The surface this binder covers is a patchwork of helices and loops, where leucines, alanines and prolines offer greasy footholds between charged side chains. It belongs to a VapC family toxin from a type II toxin-antitoxin system of Methylibium sp.

Target sequence: MKRYLLDTHILIWALTQPRRLSTRARQVLEYEDVHVSVLSLWEMLVKQERRRLPLPDGSLVNVVEKAGARWLALHPAHAEAGLSLGALHGDPIDRMLVGTARVERMVLMTRDEQILERAAPILGELLMEA

Starting binder, a 94-residue minibinder: SPDEKAIEKLKGMSEDDSLTPLVGFFYVRAVEEGLPGTNFRAVFRIEQEVKKVVEEAFEKGLSAEELFEKSKKAAEKVLKEEAEIALAEAAAAQ

Predicted complex (target, then binder):
């Protein structure tokens, strides 16, 4: 049984603009074992320009859980795996998410073209365009 | 009231900009109220039904108040159905 890991943008779209997701991605979110890293929570909080999102303070953790995703705690192994992925370059959070997907053997769901191109040799079947 | 604040935010929004805040408003409120069945499918279904309302509202020139109330009814219908499904599934499992 496959487990799925959402990148941050896929999580945001799933809660705010699901029409942007592919049919396959929406089916995964509805029926499969879906996880979200604490890294994505931190990224959202740091980048929070919450002018158009009606999420109350402190409710995002609960909203994600009630939607059906499971929070994945950040483990040192995730950070170490991300560091070894120098081929990705750029955003450290993206590298840590790819490393997390590999260590946890989860299918990373993303729409980011750089991740899809550069992580494919690393993740193989553990990578899905959402 | 939260409804009045949401209506005020809708005033002056384009059709393209109106859908997302409506979907988020009704979904998050359902989660905060503790309704069962507030899964990803509920979000997706609310968006599908509210999108139809938004399209009709802008075609007919409905007020922000009318858009909000019609969207609320569409979202509440979805949420009621999803809650009934979730409760039935919980009962069957026990």
């Amino acid at each position: 049984m496959k487990r799925y890991l959402l990148d941050t943008h896929i999580l945001i779209w799933a809660l705010t603009q699901p029409r942007r997701l592919s049919t396959r991605a929406r089916q995964v979110l509805e029926y499969e074992d879906v996880h979200v890293s604490v890294l994505s929570l931190w990224e959202m909080l740091v980048k929070q320009e919450r002018r158009r999102l009606p999420l109350p303070d402190g409710s995002l953790v609960n909203v994600v859980e009630k939607a059906g995703a499971r929070w994945l705690a950040l483990h040192p192994a995730h950070a170490e795996a991300g560091l070894s992925l120098g081929a990705l370059h750029g955003d450290p959070i993206d590298r840590m998410l790819v490393g997390t997907a590999r260590v946890e053997r989860m299918v990373l769901m993303t729409r980011d073209e750089q991740i899809l191109e550069r992580a494919a040799p690393i993740l193989g079947e553990l990578l899905m365009e959402a | 009231s939260p409804d009045e604040k949401a209506i005020e935010k809708l005033k002056g929004m384009s059709e393209d900009d109106s859908l997302t805040p409506l979907v988020g408003f009704f979904y998050v409120r359902a989660v905060e109220e503790g309704l069962p069945g507030t899964n990803f499918r509920a979000v997706f279904r609310i968006e599908q039904e509210v999108k139809k309302v938004v399209e009709e509202a802008f075609e007919k020139g409905l007020s922000a108040e009318e858009l909000f109330e019609k969207s609320k009814k569409a979202a509440e219908k979805v949420l009621k159905e999803e809650a009934e499904i979730a409760l039935a599934e919980a009962a069957a499992a026990q």

Every structure and every effect on binding described here is computed, and none has been tested by experiment.

The binder meets the target mainly through its second and third helices. On helix 2, L19 and T20 lie against the target's T16, Q17 and R19, while V28 and V31 cover the target's L55, P56, V63 and K66. In the loop that follows, the binder's T38 forms a backbone hydrogen bond with target A67. Helix 3 lays F40, V43 and F44 across a largely nonpolar patch that includes the target's A14, L15, P18 and L29. Nearby, binder R41 meets target E30, and binder E47 forms a salt bridge with target R19.

Each mutant carries replacements in the binder and is compared with the incumbent, the top design up to that point.

K73E leaves predicted affinity about where it was. Position 73 is on helix 4, and neither residue makes lasting contact with the target, which may be why reversing the charge matters so little. A few contacts shift elsewhere, and the starting design remains the incumbent.

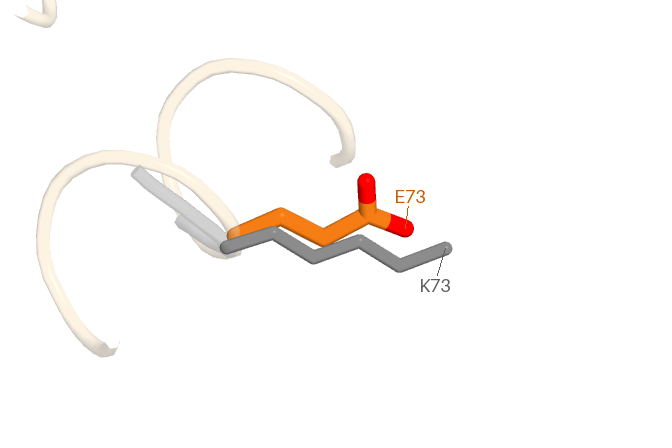
K73E, with the old side chain in gray and the new one in orange; target residues, blue in these close-ups, are too distant to appear. These views use one predicted model apiece and draw its polar contacts as dashes; a bond that most other predictions lack is treated as absent in the text.

G24A and S71A together are predicted to be harmless, but bring no gain. The new methyl group at position 24, on helix 2, only grazes the target's P54 and L55, while position 71, on helix 4, stays out of contact. Neither replacement is kept.

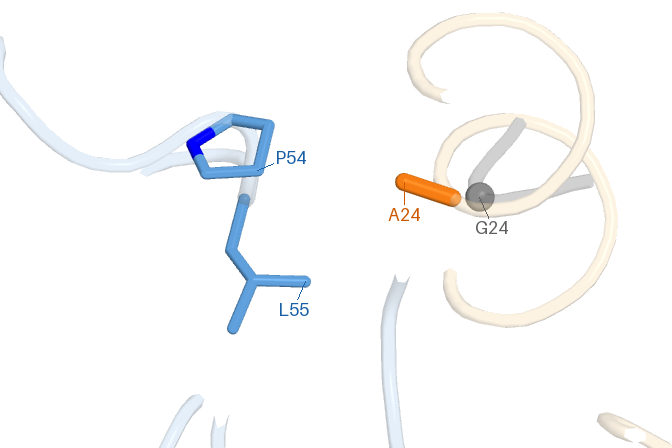
G24A beside the target's P54 and L55.

F44Y is predicted to weaken binding sharply. The binder's F44 rests among the target's A14, P18, R26, L29 and E30, and with tyrosine there the complex can no longer be modelled reliably. The only addition is a hydroxyl, so the site probably lacks either room for it or a hydrogen-bonding partner to compensate for burying it.

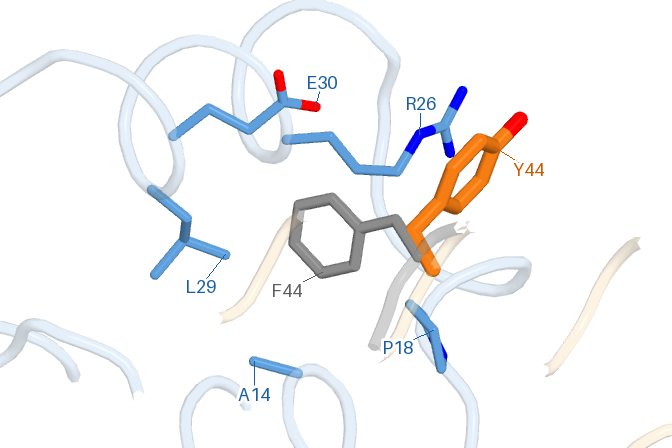
F44Y overlaid on the incumbent's pose, among target A14, P18, R26, L29 and E30.

With N39F, the mutant underperforms badly in silico. The original asparagine, in the loop before helix 3, just brushes the target's K66 and A67, yet the mutant finds no convincing placement. A bulky ring may distort this loop, whose flanking residues T38 and F40 both hydrogen-bond to the backbone of target A67.

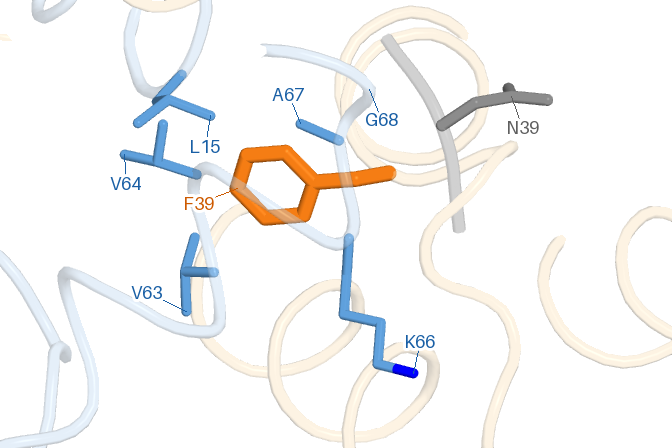
N39F overlaid on the incumbent's pose, near target L15, V63, K66 and A67.

E47Q makes the modelled interaction much weaker. The glutamate forms a salt bridge with target R19 and also hydrogen-bonds to its backbone. Glutamine, nearly the same shape but uncharged, loses both and keeps only the contact with target P18. The binder's K51 comes to lie against that arginine, but the negative charge seems to be what this spot needs.

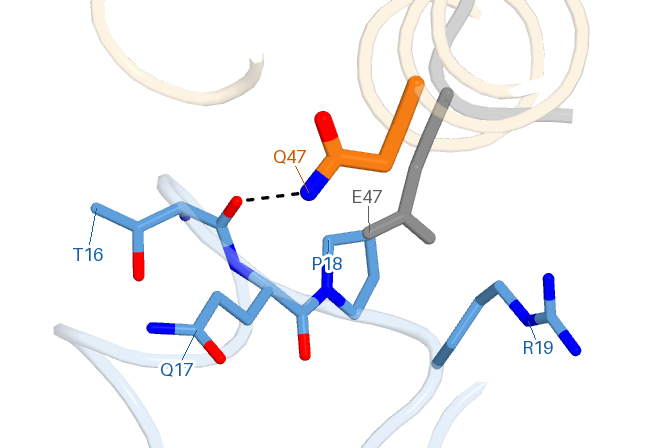
E47Q with the target's T16, Q17, P18 and R19.

Predicted affinity decreases steeply when E32Q is combined with F44M. The binder's E32, on helix 2, only skims target P56 and S59, whereas F44 is surrounded by target residues. Trading a flat ring for a flexible methionine is the likelier culprit, but the mutant has no reliable bound structure and the replacements cannot be separated.

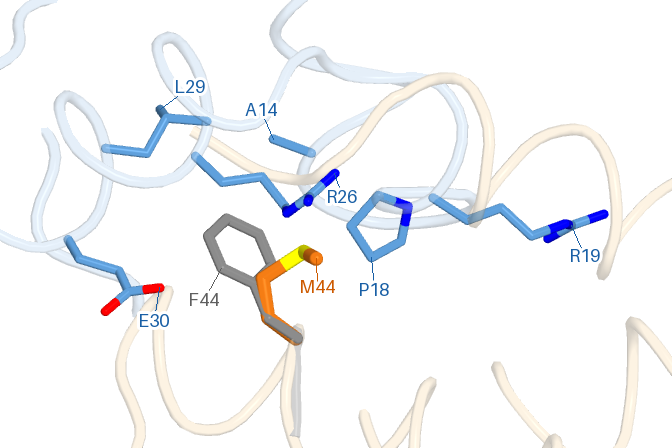
F44M overlaid on the incumbent's pose, near target A14, P18, R26, L29 and E30.

R41I is predicted to be very harmful. Isoleucine still touches target E30, as arginine does, and helix 2 even picks up contacts, although binder L19 loses target R19. The contacts alone do not explain so large a drop. One possibility is that a branched hydrocarbon makes a poor neighbor for the carboxylate of E30.

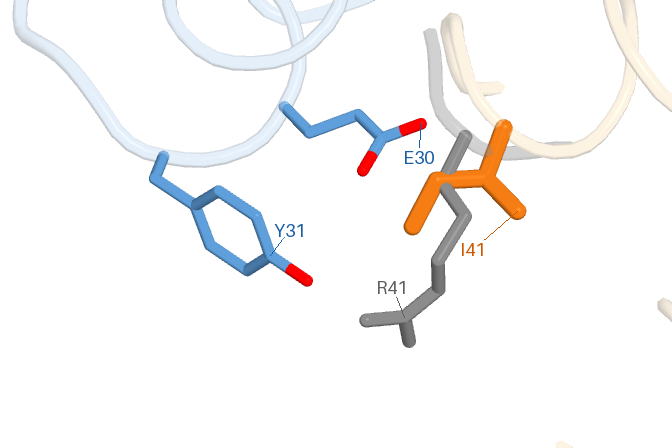
R41I next to the target's E30 and Y31.

The modelled interaction also gets far weaker with D17Y. Neither residue at this helix 2 position holds on to the target. Elsewhere, the backbone bond between binder T38 and target A67 disappears while other contacts form. Since K73E loses the same bond without penalty, the cause remains unclear.

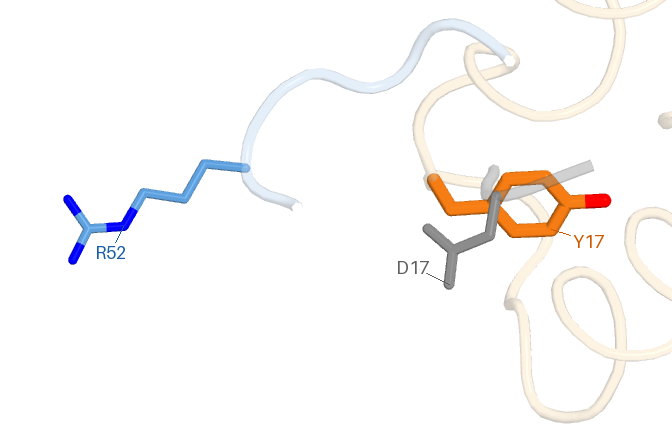
D17Y with the target's R52.

V28M makes no appreciable difference to predicted binding. Valine sits against the target's L55 and P56, while the longer methionine keeps P56 and exchanges L55 for V63. It looks like an even trade between nonpolar contacts, and valine stays.

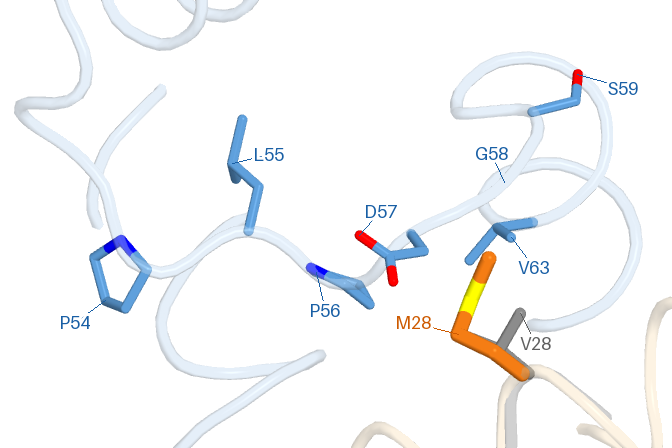
V28M alongside the target's P54 to S59 stretch and V63.

Pairing T20K with F40L is predicted to weaken binding greatly. In the incumbent, T20 nestles against target T16 and Q17, and F40 lies among target A14, L29, A67 and A69. The mutant cannot be placed with confidence. A long, charged lysine might crowd the first site, or a smaller leucine might underfill the second, and either could be responsible.

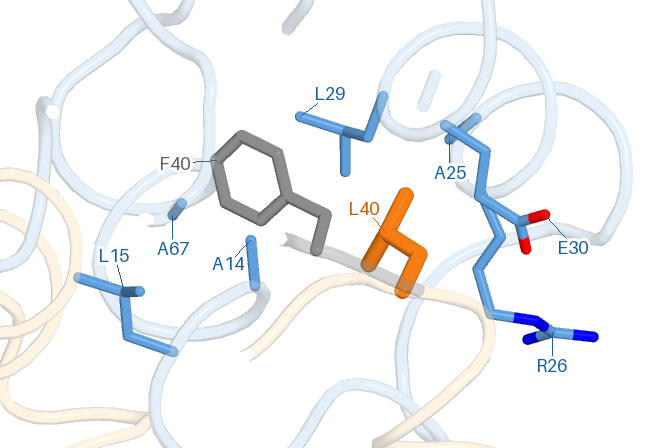
F40L overlaid on the incumbent's pose, near target A14, L15, L29 and A67.

With P21Q, predicted affinity increases. Neither proline nor glutamine has a stable contact with the target, so the gain appears indirect. The binder's D16 now makes a salt bridge and a backbone hydrogen bond with target R19, and binder T20 hydrogen-bonds to the same arginine. Proline lacks the backbone NH that helices use, so removing it may let this part of helix 2 settle into a better position. This mutant becomes the incumbent.

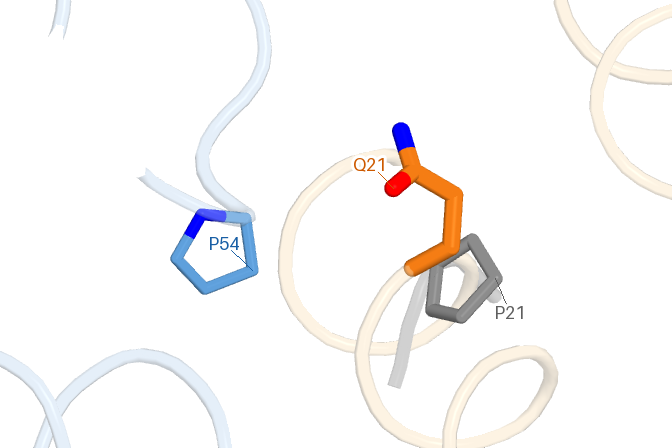
P21Q with the target's P54.

The double mutant V23F and F25M underperforms in silico. On helix 2, phenylalanine at 23 extends valine's contact with target T16 to L15 and P18, while methionine at 25 gives up a faint touch on target P56. The binder also loses D16's backbone bond to target R19, T20's contact with target Q17 and Y27's with target V63. The new ring may nudge the helix aside, though F25M could contribute too. Both are dropped.

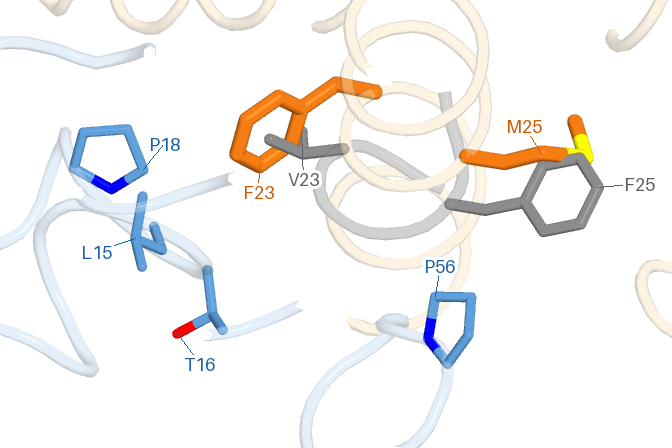
V23F and F25M with the target's L15, T16, P18 and P56.

G24A together with E55K is predicted to strengthen binding. Where glycine only brushes target L15 and P56, alanine rests against target L55, and it is also the better helix former. Binder position 55, on helix 3, stays clear of the target with either charge. G24A brought no gain alongside S71A, when P21 was still present, so the benefit could come from the new context, from E55K or from both. Both replacements join P21Q in the new incumbent.

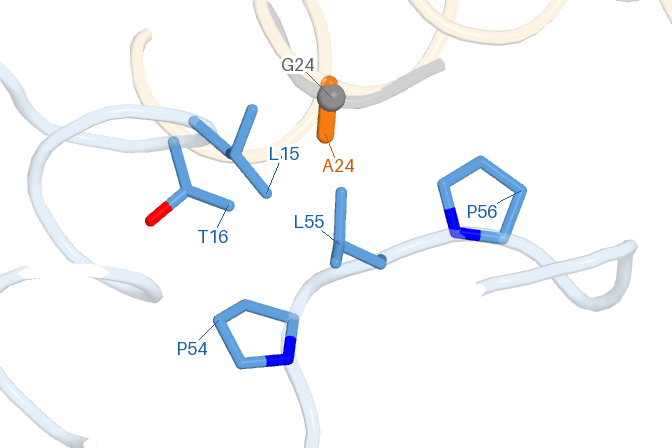
G24A near the target's L15, T16, P54, L55 and P56.

Introducing E32P and T38S makes the modelled interaction much weaker. Proline loses the glutamate's slight contact with target D57 and G58, and may disturb helix 2. Serine only skims target K66 and A67, without the backbone bond to A67 that threonine makes. Either replacement could unsettle the approach to helix 3.

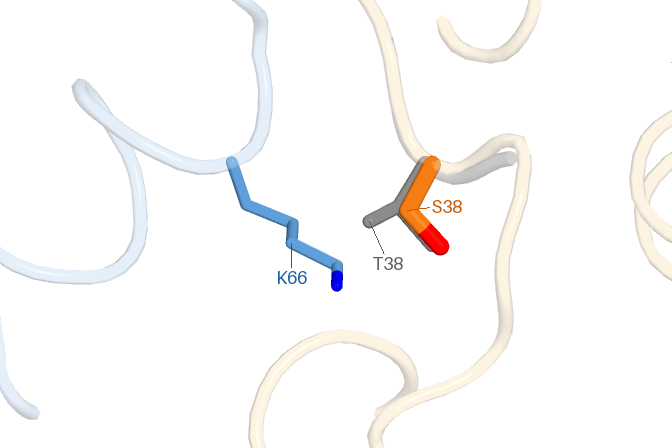
T38S beside the target's K66.

E47W brings a large decrease in predicted affinity. Tryptophan still lies against target P18 and R19, but the salt bridge and the hydrogen bond to the arginine's backbone are gone. The binder's D16 also loses its backbone bond to that arginine, and L19 loses contact with it. Extra bulk seems a poor substitute for the carboxylate.

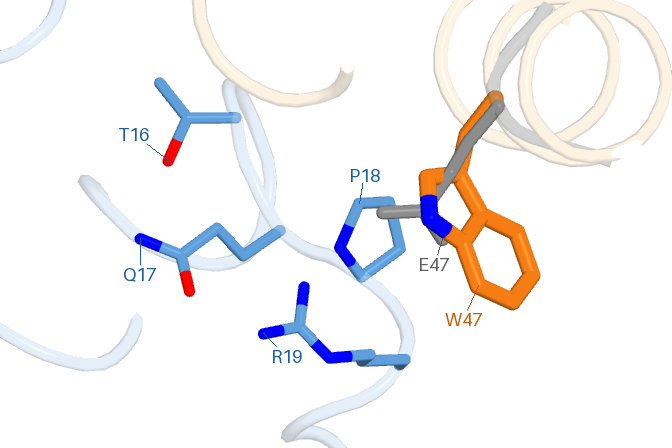
E47W with the target's T16, Q17, P18 and R19.

V23L performs about as well as the incumbent in silico. Valine now only grazes target L15 and T16, while leucine makes firmer contact with T16 and P18. The binder's V43 loses its own contact with target P18, however, so the gain and loss may cancel. Valine is retained.

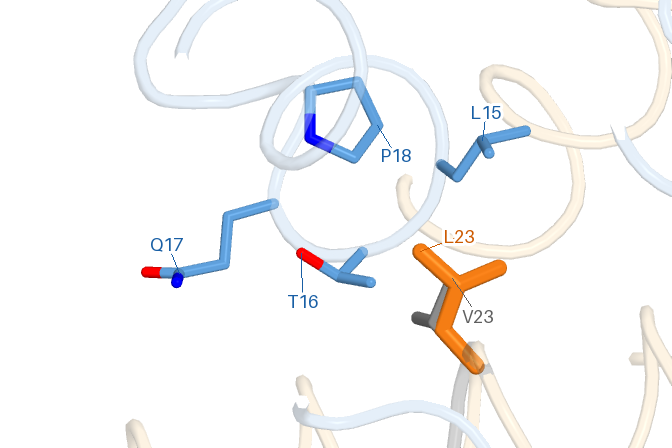
V23L near the target's L15, T16, Q17 and P18.

R41H is predicted to be harmless. Histidine keeps the contact with target E30 and adds a hydrogen bond to it, without enough benefit to displace arginine. Set beside R41I, this suggests that the position favors a polar side chain able to donate a hydrogen bond.

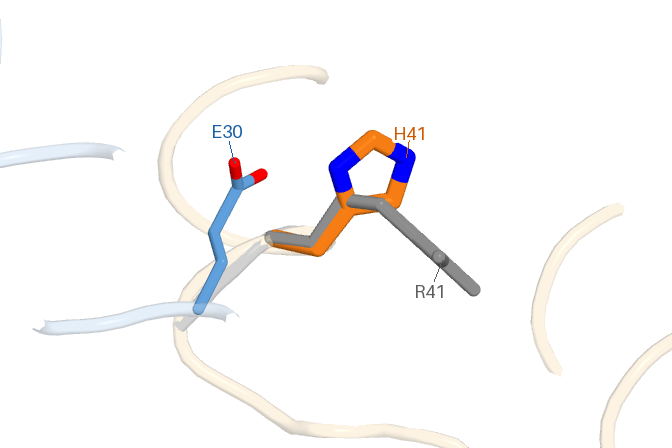
R41H beside the target's E30.

Predicted affinity holds steady with A83E. Like position 73, this helix 4 site has no persistent contact with the target, so the added charge probably faces solvent. The incumbent stands.

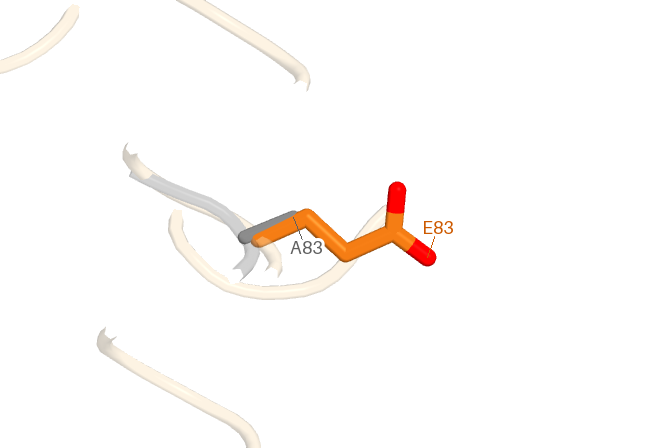
A83E, with no target residue near enough to be drawn.

V31I combined with E47S is predicted to weaken binding. Isoleucine keeps valine's contacts with target V63 and K66 but loses N62. Serine stays against target P18 and R19 without glutamate's salt bridge or hydrogen bond. The binder's D16 also lets go of that arginine and, along with T20, hydrogen-bonds to target Q17. Those new bonds may be why the drop is milder than with E47Q or E47W, though the share due to V31I is unknown. Neither replacement is kept.

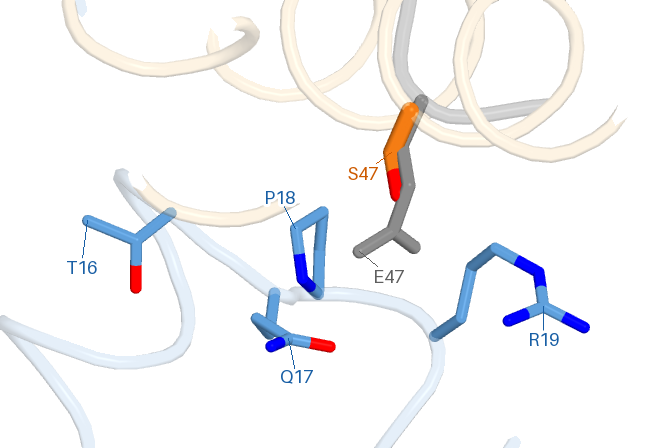
E47S with the target's T16, Q17, P18 and R19.

The best design overall carries P21Q, G24A and E55K. It outperforms the starting binder by a wide margin in silico, and its interface is modelled with confidence.

Final binder: SPDEKAIEKLKGMSEDDSLTQLVAFFYVRAVEEGLPGTNFRAVFRIEQEVKKVVKEAFEKGLSAEELFEKSKKAAEKVLKEEAEIALAEAAAAQ

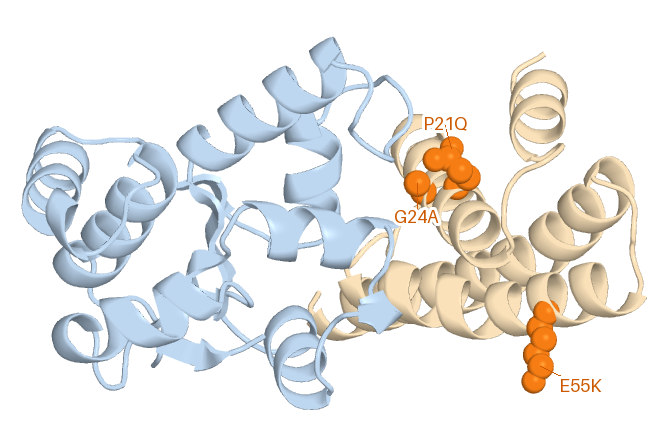
The final complex, with the target in pale blue, the binder in pale orange and the side chains that differ from the start as orange spheres.

The predictions favor a binder that surrounds the target's R19 with acidic and polar partners: glutamate at 47, aspartate at 16 and threonine at 20. Every mutant that loses the charge at 47 does worse. They also favor covering the patch around target L15, P18 and L29 with the binder's F40, V43 and F44. The evidence is clearest at 44, where even tyrosine is costly, while F40 is only changed as part of a pair. Facing target E30, binder position 41 does well with arginine or histidine and poorly with isoleucine.

On helix 2, the models prefer glutamine to proline at 21 and accommodate alanine at 24 against target L55. Medium-sized nonpolar side chains suit 23 and 28, with some latitude, while Y27 and V31 cover the region around target V63. The loop through T38 and N39 is best left intact, as its backbone and that of F40 pair with target A67. The predictions argue against aromatic rings at 17, 39 and 47, and are largely indifferent to the charge changes tried on helix 4.